# Minibinder mutations against a MerR family regulator

A phenylalanine near the target's C-terminus is the landmark of this site, an aromatic ring at the centre of a largely hydrophobic patch. The target is a MerR family transcriptional regulator from Alphaproteobacteria, possibly a single domain of it, and the starting binder was a helical 94-residue miniprotein. All structures, and all gains or losses in binding, were computed rather than measured.

Target sequence: MLISEFARATGLSADTIRFYVRRGLIDPQAGTKGGRNPYQLFTPEHVRTAQLIRIGQALGLSLKEIGALLADVRDGRMDRDRSLAIMLDQRDRLRRKASEIGRMAGYLDAKITWVEAGSTGEQPQFADFVPMRDESVAVAPCHGTAD

Starting binder: GFILLRYFSRQDIKDIFKFLVRLMRDIEAFFSIINFLLRILAKYNPEAARELRRRLDKEIDEIDWDDGDIEDIEDMVDELLDTLFDEIEKSERR

Computed backbone of the complex, before any changes:
Amino acid sequence: MLISEFARATGLSADTIRFYVRRGLIDPQAGTKGGRNPYQLFTPEHVRTAQLIRIGQALGLSLKEIGALLADVRDGRMDRDRSLAIMLDQRDRLRRKASEIGRMAGYLDAKITWVEAGSTGEQPQFADFVPMRDESVAVAPCHGTAD
Amino acid sequence: GFILLRYFSRQDIKDIFKFLVRLMRDIEAFFSIINFLLRILAKYNPEAARELRRRLDKEIDEIDWDDGDIEDIEDMVDELLDTLFDEIEKSERR
Repeated sequence: MLISEFARATGLSADTIRFYVRRGLIDPQAGTKGGRNPYQLFTPEHVRTAQLIRIGQALGLSLKEIGALLADVRDGRMDRDRSLAIMLDQRDRLRRKASEIGRMAGYLDAKITWVEAGSTGEQPQFADFVPMRDESVAVAPCHGTAD
Repeated sequence: GFILLRYFSRQDIKDIFKFLVRLMRDIEAFFSIINFLLRILAKYNPEAARELRRRLDKEIDEIDWDDGDIEDIEDMVDELLDTLFDEIEKSERR
């Protein structure tokens, strides 16, 4: 399929698709049939690969880690223990994201109150509610403790 | 318009967009934010928007997405927002 069909199938922008190709995460076939300009051909396997890349990035994996994960999936090396570890890590990352979203909602609550009072006095500041660059060292990744 | 400046400081707007980039942490989200901000900038200065898009496209190729924090991505969002705020300020001066 051409890049336009691939974008529709994945829900990705052309910018993202070109980035994936440039970084070697997706390797489409070069098409030259009857054309003066080469074009790229994507497969259904590439659609699945793109979905896995998005999931990996949402989990906070580096592109290198995603590449290794894609290789393990392709080679059938995803056993139960590895799948469980990935799911536990995804859960912990989602919980941290939910906490950060809650803090942003708290900032907006304070901002709404300040606007309703006439926008007078000291306005709430985003950094007071949501840490921007603070590394969280308080929570280690949770591994499965159930045997 | 850019009504956000009426109720939000420049620093809070920058912090909010950097938070969104950090929260979503994927390439598609980054391009969505960049393209959104460039569309706003184009309303104030279309030439500046085209020039900055061209520069950002080149800088994106240089980002170390494998081993780095998202700091380079956040820096690009900061630059775009600073440029946008400067153009808004110019348009409000008479």

The binder's helix 2 lay against target F126, while the following loop and helix 3 met target S13, T16 and F19. Each design was made from the current lead, initially the starting binder, and compared with it.

## 1. L23→V

The L23→V substitution was predicted to be neutral for affinity. In binder helix 2, valine kept leucine's packing against target K97 and I101 and its backbone hydrogen bond to K97. The shorter side chain apparently sufficed, but the lead stayed unchanged.

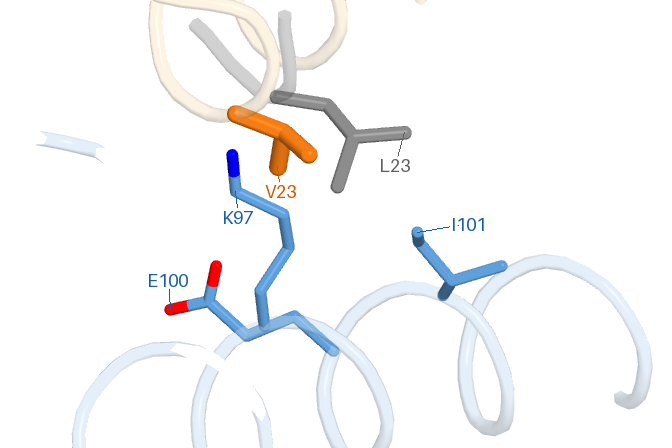
Binder L23→V beside target K97, E100 and I101, with the old side chain gray, the new one orange and target residues blue. Dashes in these pictures mark polar contacts in a single prediction; the text counts only contacts that most of the models share.

## 2. E28→G, E71→K, E74→W

Given E28→G, E71→K and E74→W, the design was expected to fall short of the current lead. E28, in binder helix 3, had hydrogen-bonded to target S13 and T16 and packed against L12 and R54. Glycine only grazed T16. Binder positions 71 and 74, in helix 5, made no stable contact before or after, so the lost hydrogen bonds were the likeliest cause, though this design did not isolate them.

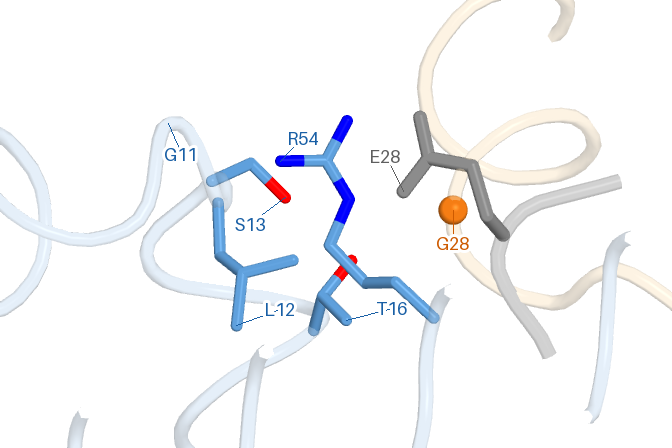
Binder E28→G with target L12, S13, T16 and R54.

## 3. D67→V

D67→V appeared to leave predicted binding unchanged. Neither residue at this position in binder helix 5 engaged the target consistently, which may explain why the charge was dispensable. The mutation was not kept.

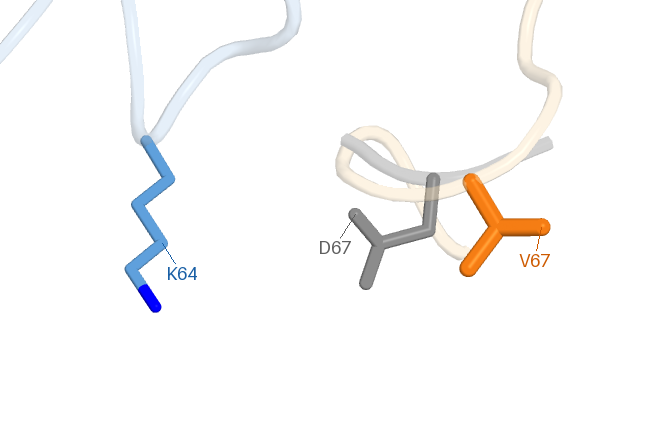
Binder D67→V near target K64.

## 4. I16→V, F31→W, D66→E

With I16→V, F31→W and D66→E, the current lead remained the better binder in the prediction. Binder V16 still touched target F126. In helix 3, W31 kept phenylalanine's contact with target D15 but lost T16. In a binder loop, E66 traded a hydrogen bond to the backbone of target K64 for a salt bridge with that lysine. The larger ring may have fitted poorly, but the three effects could not be separated.

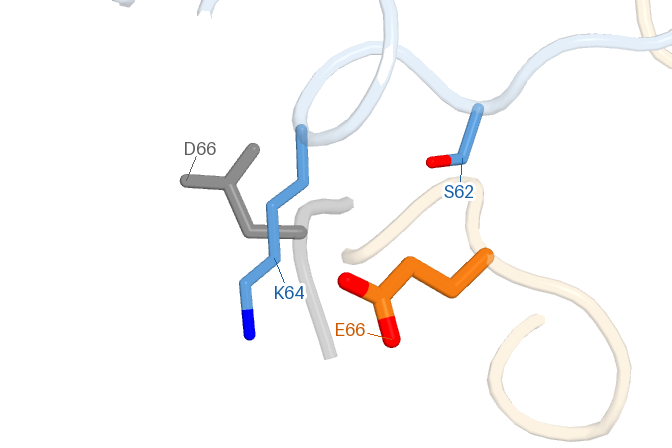
Binder D66→E with target S62 and K64, the old binder laid onto the new pose.

## 5. D12→G

D12→G gave a worse predicted binder. The aspartate in binder helix 2 had hydrogen-bonded to target Y107 and the backbone of F126, and rested against Q125 and F126. Glycine retained none of this. The carboxylate probably secured this end of the interface, and glycine may also have loosened the helix.

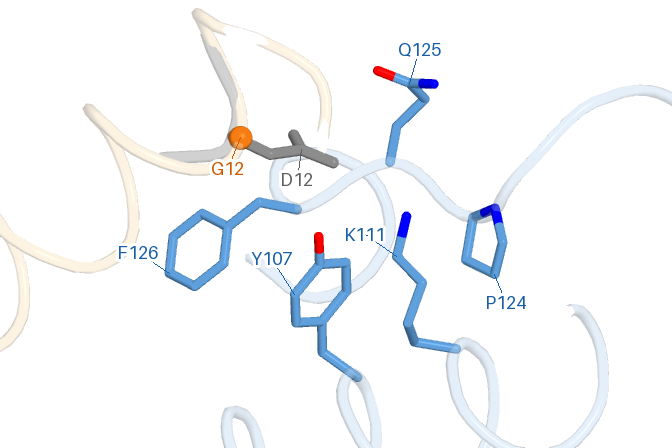
Binder D12→G with target Y107, Q125 and F126.

## 6. R22→L, E28→K, R53→F

After R22→L, E28→K and R53→F, the binder was predicted to hold the target far more loosely than the current lead did. No reliable pose emerged. Binder R22 had hydrogen-bonded to the backbone of target P131, E28 to target S13 and T16, and R53 had formed a salt bridge with target D15. The replacements were ill suited to those roles, but none could be blamed alone.

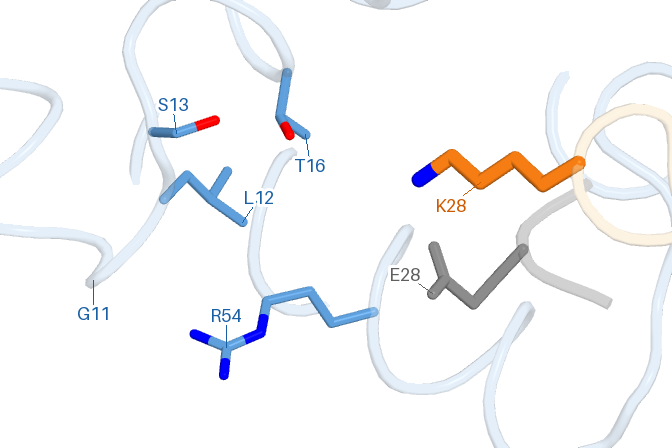
Binder E28→K with target L12, S13, T16 and R54.

## 7. E28→V

The E28→V substitution reduced predicted affinity. Valine only brushed target L12, T16, Y20 and R54, and the hydrogen bonds to S13 and T16 disappeared. As a single mutation, it showed that the glutamate itself mattered, probably because its carboxylate accepts hydrogen bonds that a hydrocarbon cannot.

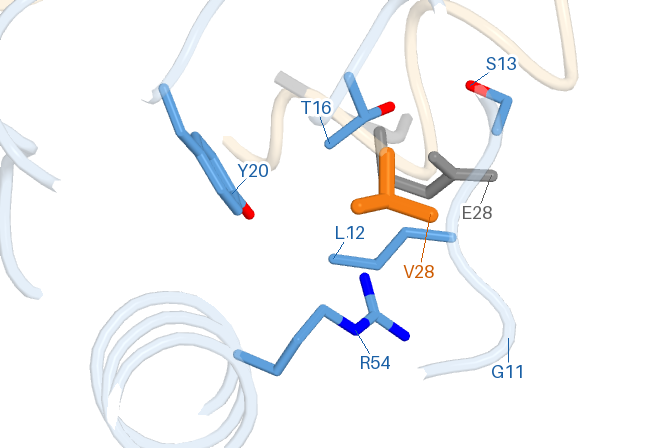
Binder E28→V with target L12, S13, T16, Y20 and R54.

## 8. E28→L

Given E28→L, the design was expected to fall far below the current lead. It could not be placed on the target with confidence. Leucine is close to glutamate in size but cannot bond to target S13 or T16, suggesting that filling the space was not enough. Without a pose, it was unclear why it fared worse than valine.

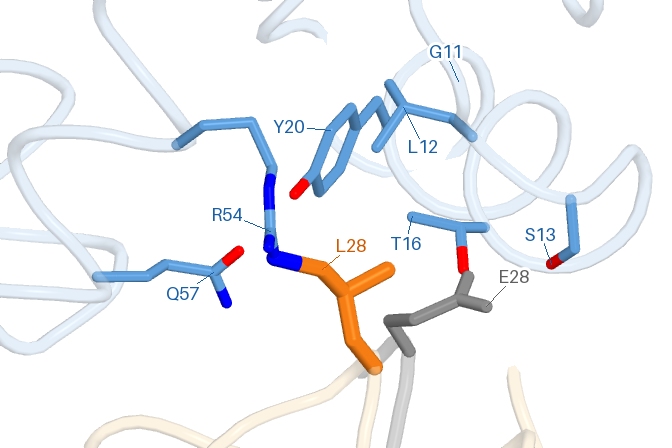
Binder E28→L with target S13, T16, Y20, R54 and Q57.

## 9. R25→L, D26→T, D61→Q

R25→L, D26→T and D61→Q appeared to impair modelled binding. In the binder loop after helix 2, position 25 remained marginal and T26 still lay against target Q57. In helix 4, Q61 touched target R22 but lacked aspartate's salt bridge to it. Binder E28 also shifted, pairing with target R54 and losing its hydrogen bonds to S13 and T16. Either loss could have contributed.

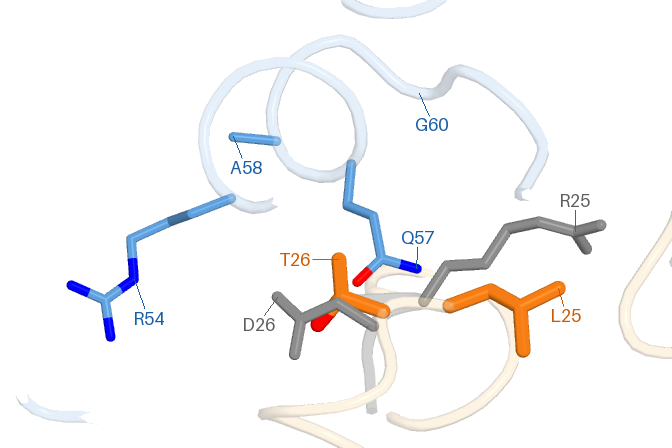
Binder D26→T and R25→L with target R54, Q57, A58 and G60.

## 10. I63→L

With I63→L, the current lead was outperformed in the prediction. This binder loop residue hydrogen-bonded to target R23 through its backbone both before and after. The gains were nearby: binder D64 formed a salt bridge with target R23, and binder I60 packed against target F19. Moving the side chain's branch away from the backbone may have let the loop settle, although binder R25 also approached the like-charged target R93. This design became the lead.

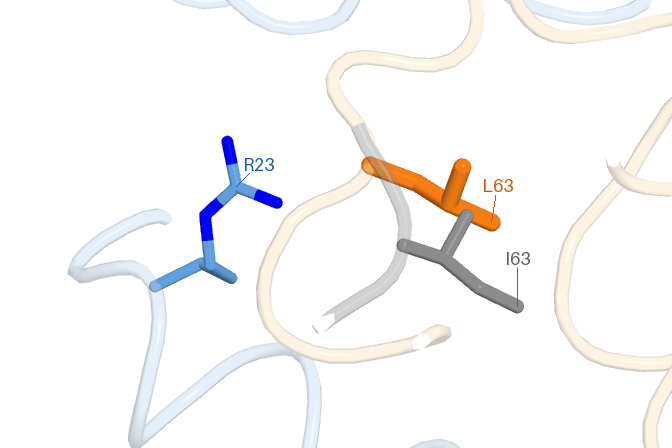
Binder I63→L beside target R23.

## 11. R25→P

R25→P brought no change in predicted binding. The arginine in this binder loop had touched target G60 while sitting near R93, and proline only skimmed target Q57 and K97. Relief of charge repulsion may have offset the lost packing. The lead kept R25.

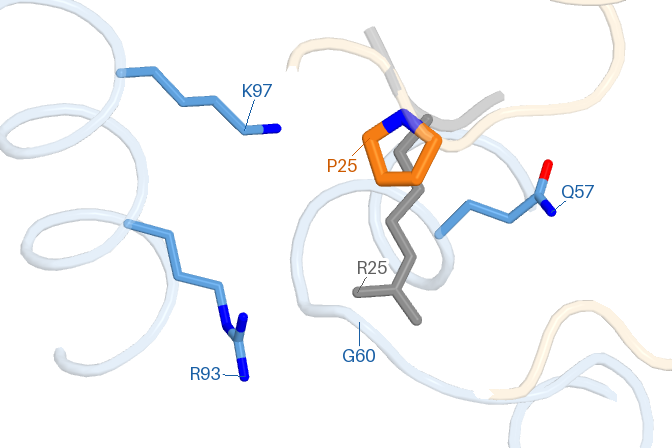
Binder R25→P with target Q57, G60, R93 and K97.

## 12. F8→G, I16→E, E28→R

After F8→G, I16→E and E28→R, the modelled hold on the target was much looser than the current lead's. No dependable pose was found. The mutations removed a binder loop's ring from target Y107 and K111, put a charge where isoleucine had met target F126, and reversed the charge facing target S13 and T16. Any of these could have been damaging.

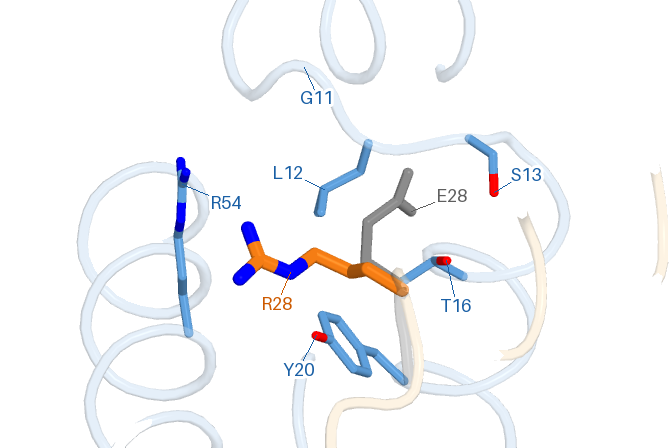
Binder E28→R with target L12, S13, T16, Y20 and R54.

## 13. I27→V, I34→R, W65→F

The I27→V, I34→R and W65→F substitutions enhanced predicted affinity. Binder V27 kept the backbone hydrogen bond to target Q57 and the packing against target F19 and L63, and regained contacts with T16 and Y20 seen in the starting design. In helix 3, where I34 had made no stable contact, arginine formed a salt bridge with target D15. Binder F65 lay against target L63, as tryptophan had. The added ion pair and a snugger loop were plausible causes, but neither was isolated. All three mutations were carried forward.

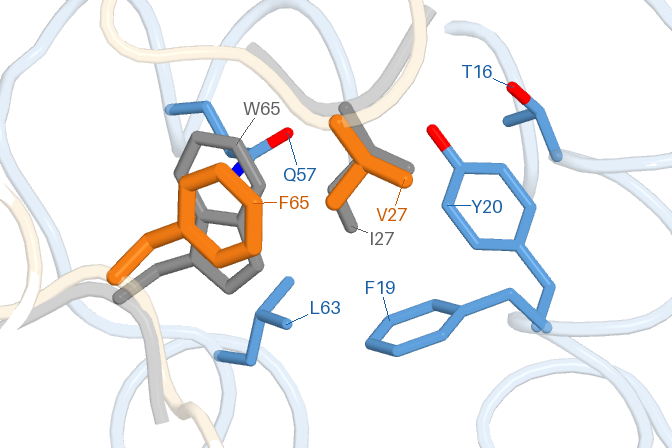
Binder I27→V and W65→F with target T16, F19, Y20, Q57 and L63.

## 14. K58→E, E62→D, I73→L

Given K58→E, E62→D and I73→L, the design was expected to surpass the current lead. Binder positions 58 and 73, in helices 4 and 5, stayed clear of the target, and loop position 62 only grazed target R23 with either acid. Binder I60 recovered a contact with target F19 that design 13 had lost, but the contacts otherwise did not explain the gain. This design took over as the lead.

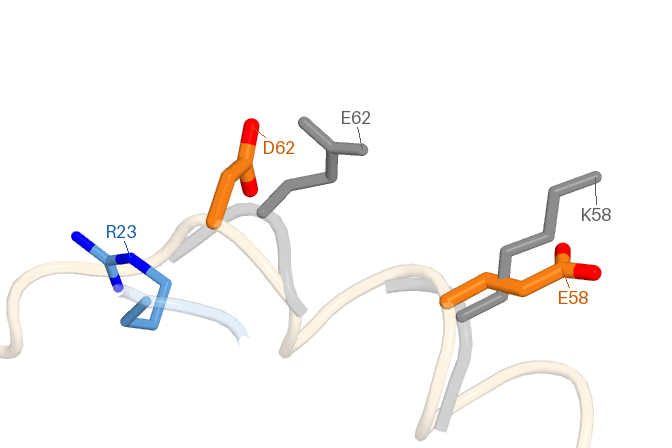
Binder E62→D and K58→E with target R23.

## 15. D15→N

D15→N appeared to have no effect on computed binding. In binder helix 2, asparagine lay against target F126 and M132 just as aspartate had, suggesting that shape counted more than charge here. It was not adopted.

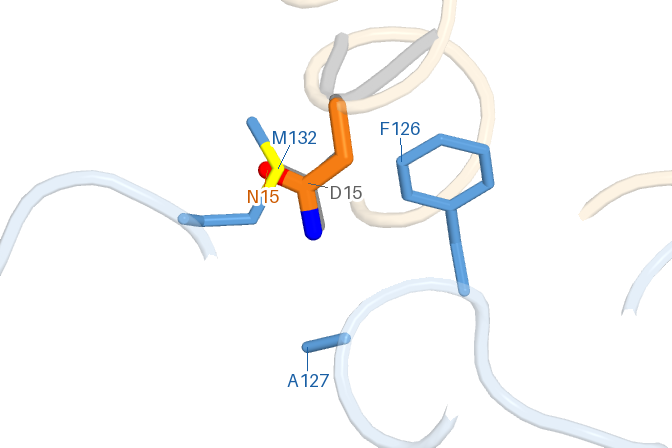
Binder D15→N with target F126, A127 and M132.

## 16. L23→V

With L23→V, now on the updated binder, the current lead was matched in the prediction. Valine again preserved the contacts with target K97 and I101, and small shifts elsewhere brought no net benefit. Leucine was retained.

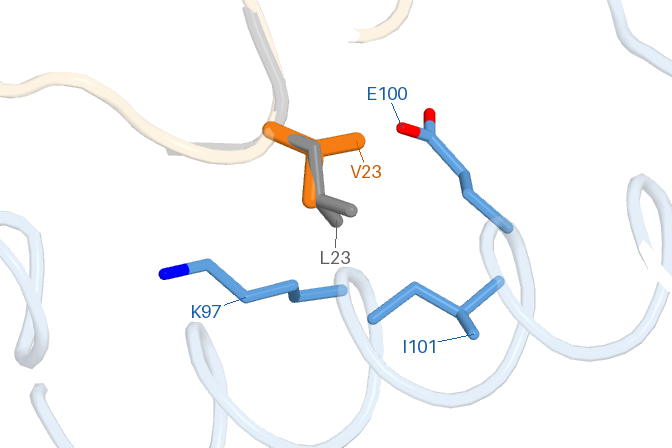
Binder L23→V with target K97, E100 and I101.

## 17. V27→P

V27→P gave a far worse predicted binder. Proline still touched target F19, Q57 and L63, but lost T16, Y20 and the backbone hydrogen bond to Q57. Neighbouring binder residues D26 and E28 lost contacts with target R54. Unlike isoleucine and valine, proline has no backbone NH and restricts the chain, which probably removed the bond and distorted the loop.

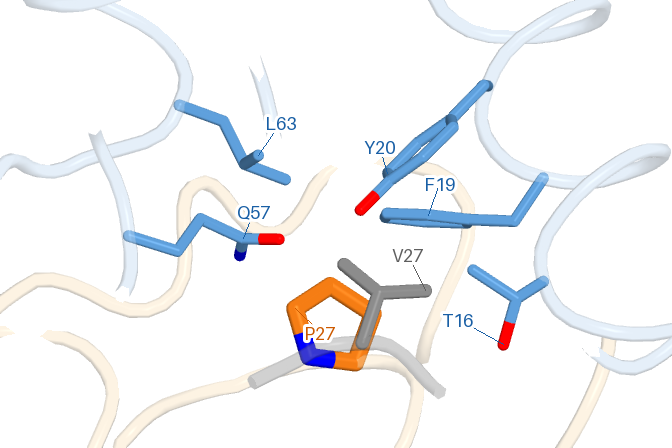
Binder V27→P with target T16, F19, Y20, Q57 and L63.

## The final design

Design 14 was the best overall, with a confidently modelled interface and far better predicted binding than the start. It carried I27→V, I34→R, K58→E, E62→D, I63→L, W65→F and I73→L.

Final binder: GFILLRYFSRQDIKDIFKFLVRLMRDVEAFFSIRNFLLRILAKYNPEAARELRRRLDEEIDDLDFDDGDIEDLEDMVDELLDTLFDEIEKSERR

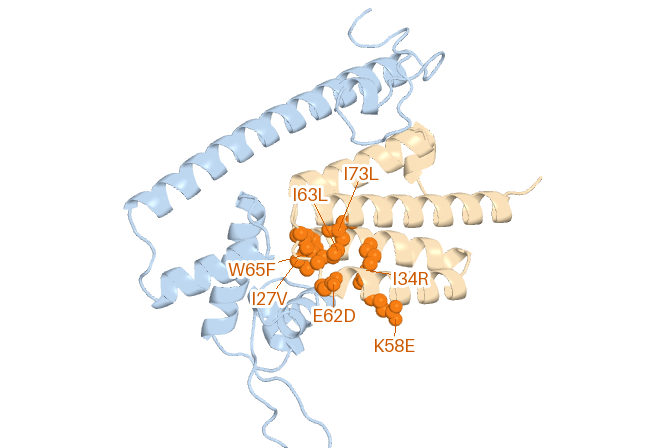
The final complex, with the target pale blue, the binder pale orange and side chains that differ from the start as orange spheres.

## What the target wants

The predictions favored two acidic anchors on the binder: E28, bonded to target S13 and T16, and D12, bonded to target Y107 and the F126 backbone. They also favored a small branched hydrophobic residue at binder position 27, facing target T16, F19, Y20 and L63, with its backbone free to bond to Q57.

Hydrophobic binder residues F8, I16, F19 and L23 covered the target surface formed by I101, M104, Y107 and F126, though only position 23 was varied alone, and it accepted valine. At the other end, the preferred designs had leucine at binder position 63 and complementary charges, with binder R34 and R53 facing target D15, and binder D61 and D64 facing target R22 and R23. None of those pairs was tested in isolation. Binder positions 15, 25 and 67 tolerated the single mutations tried.

The predictions argued against glycine at binder position 12, proline at 27 and replacing the glutamate at 28, where every substitute tried appeared in a poorer design.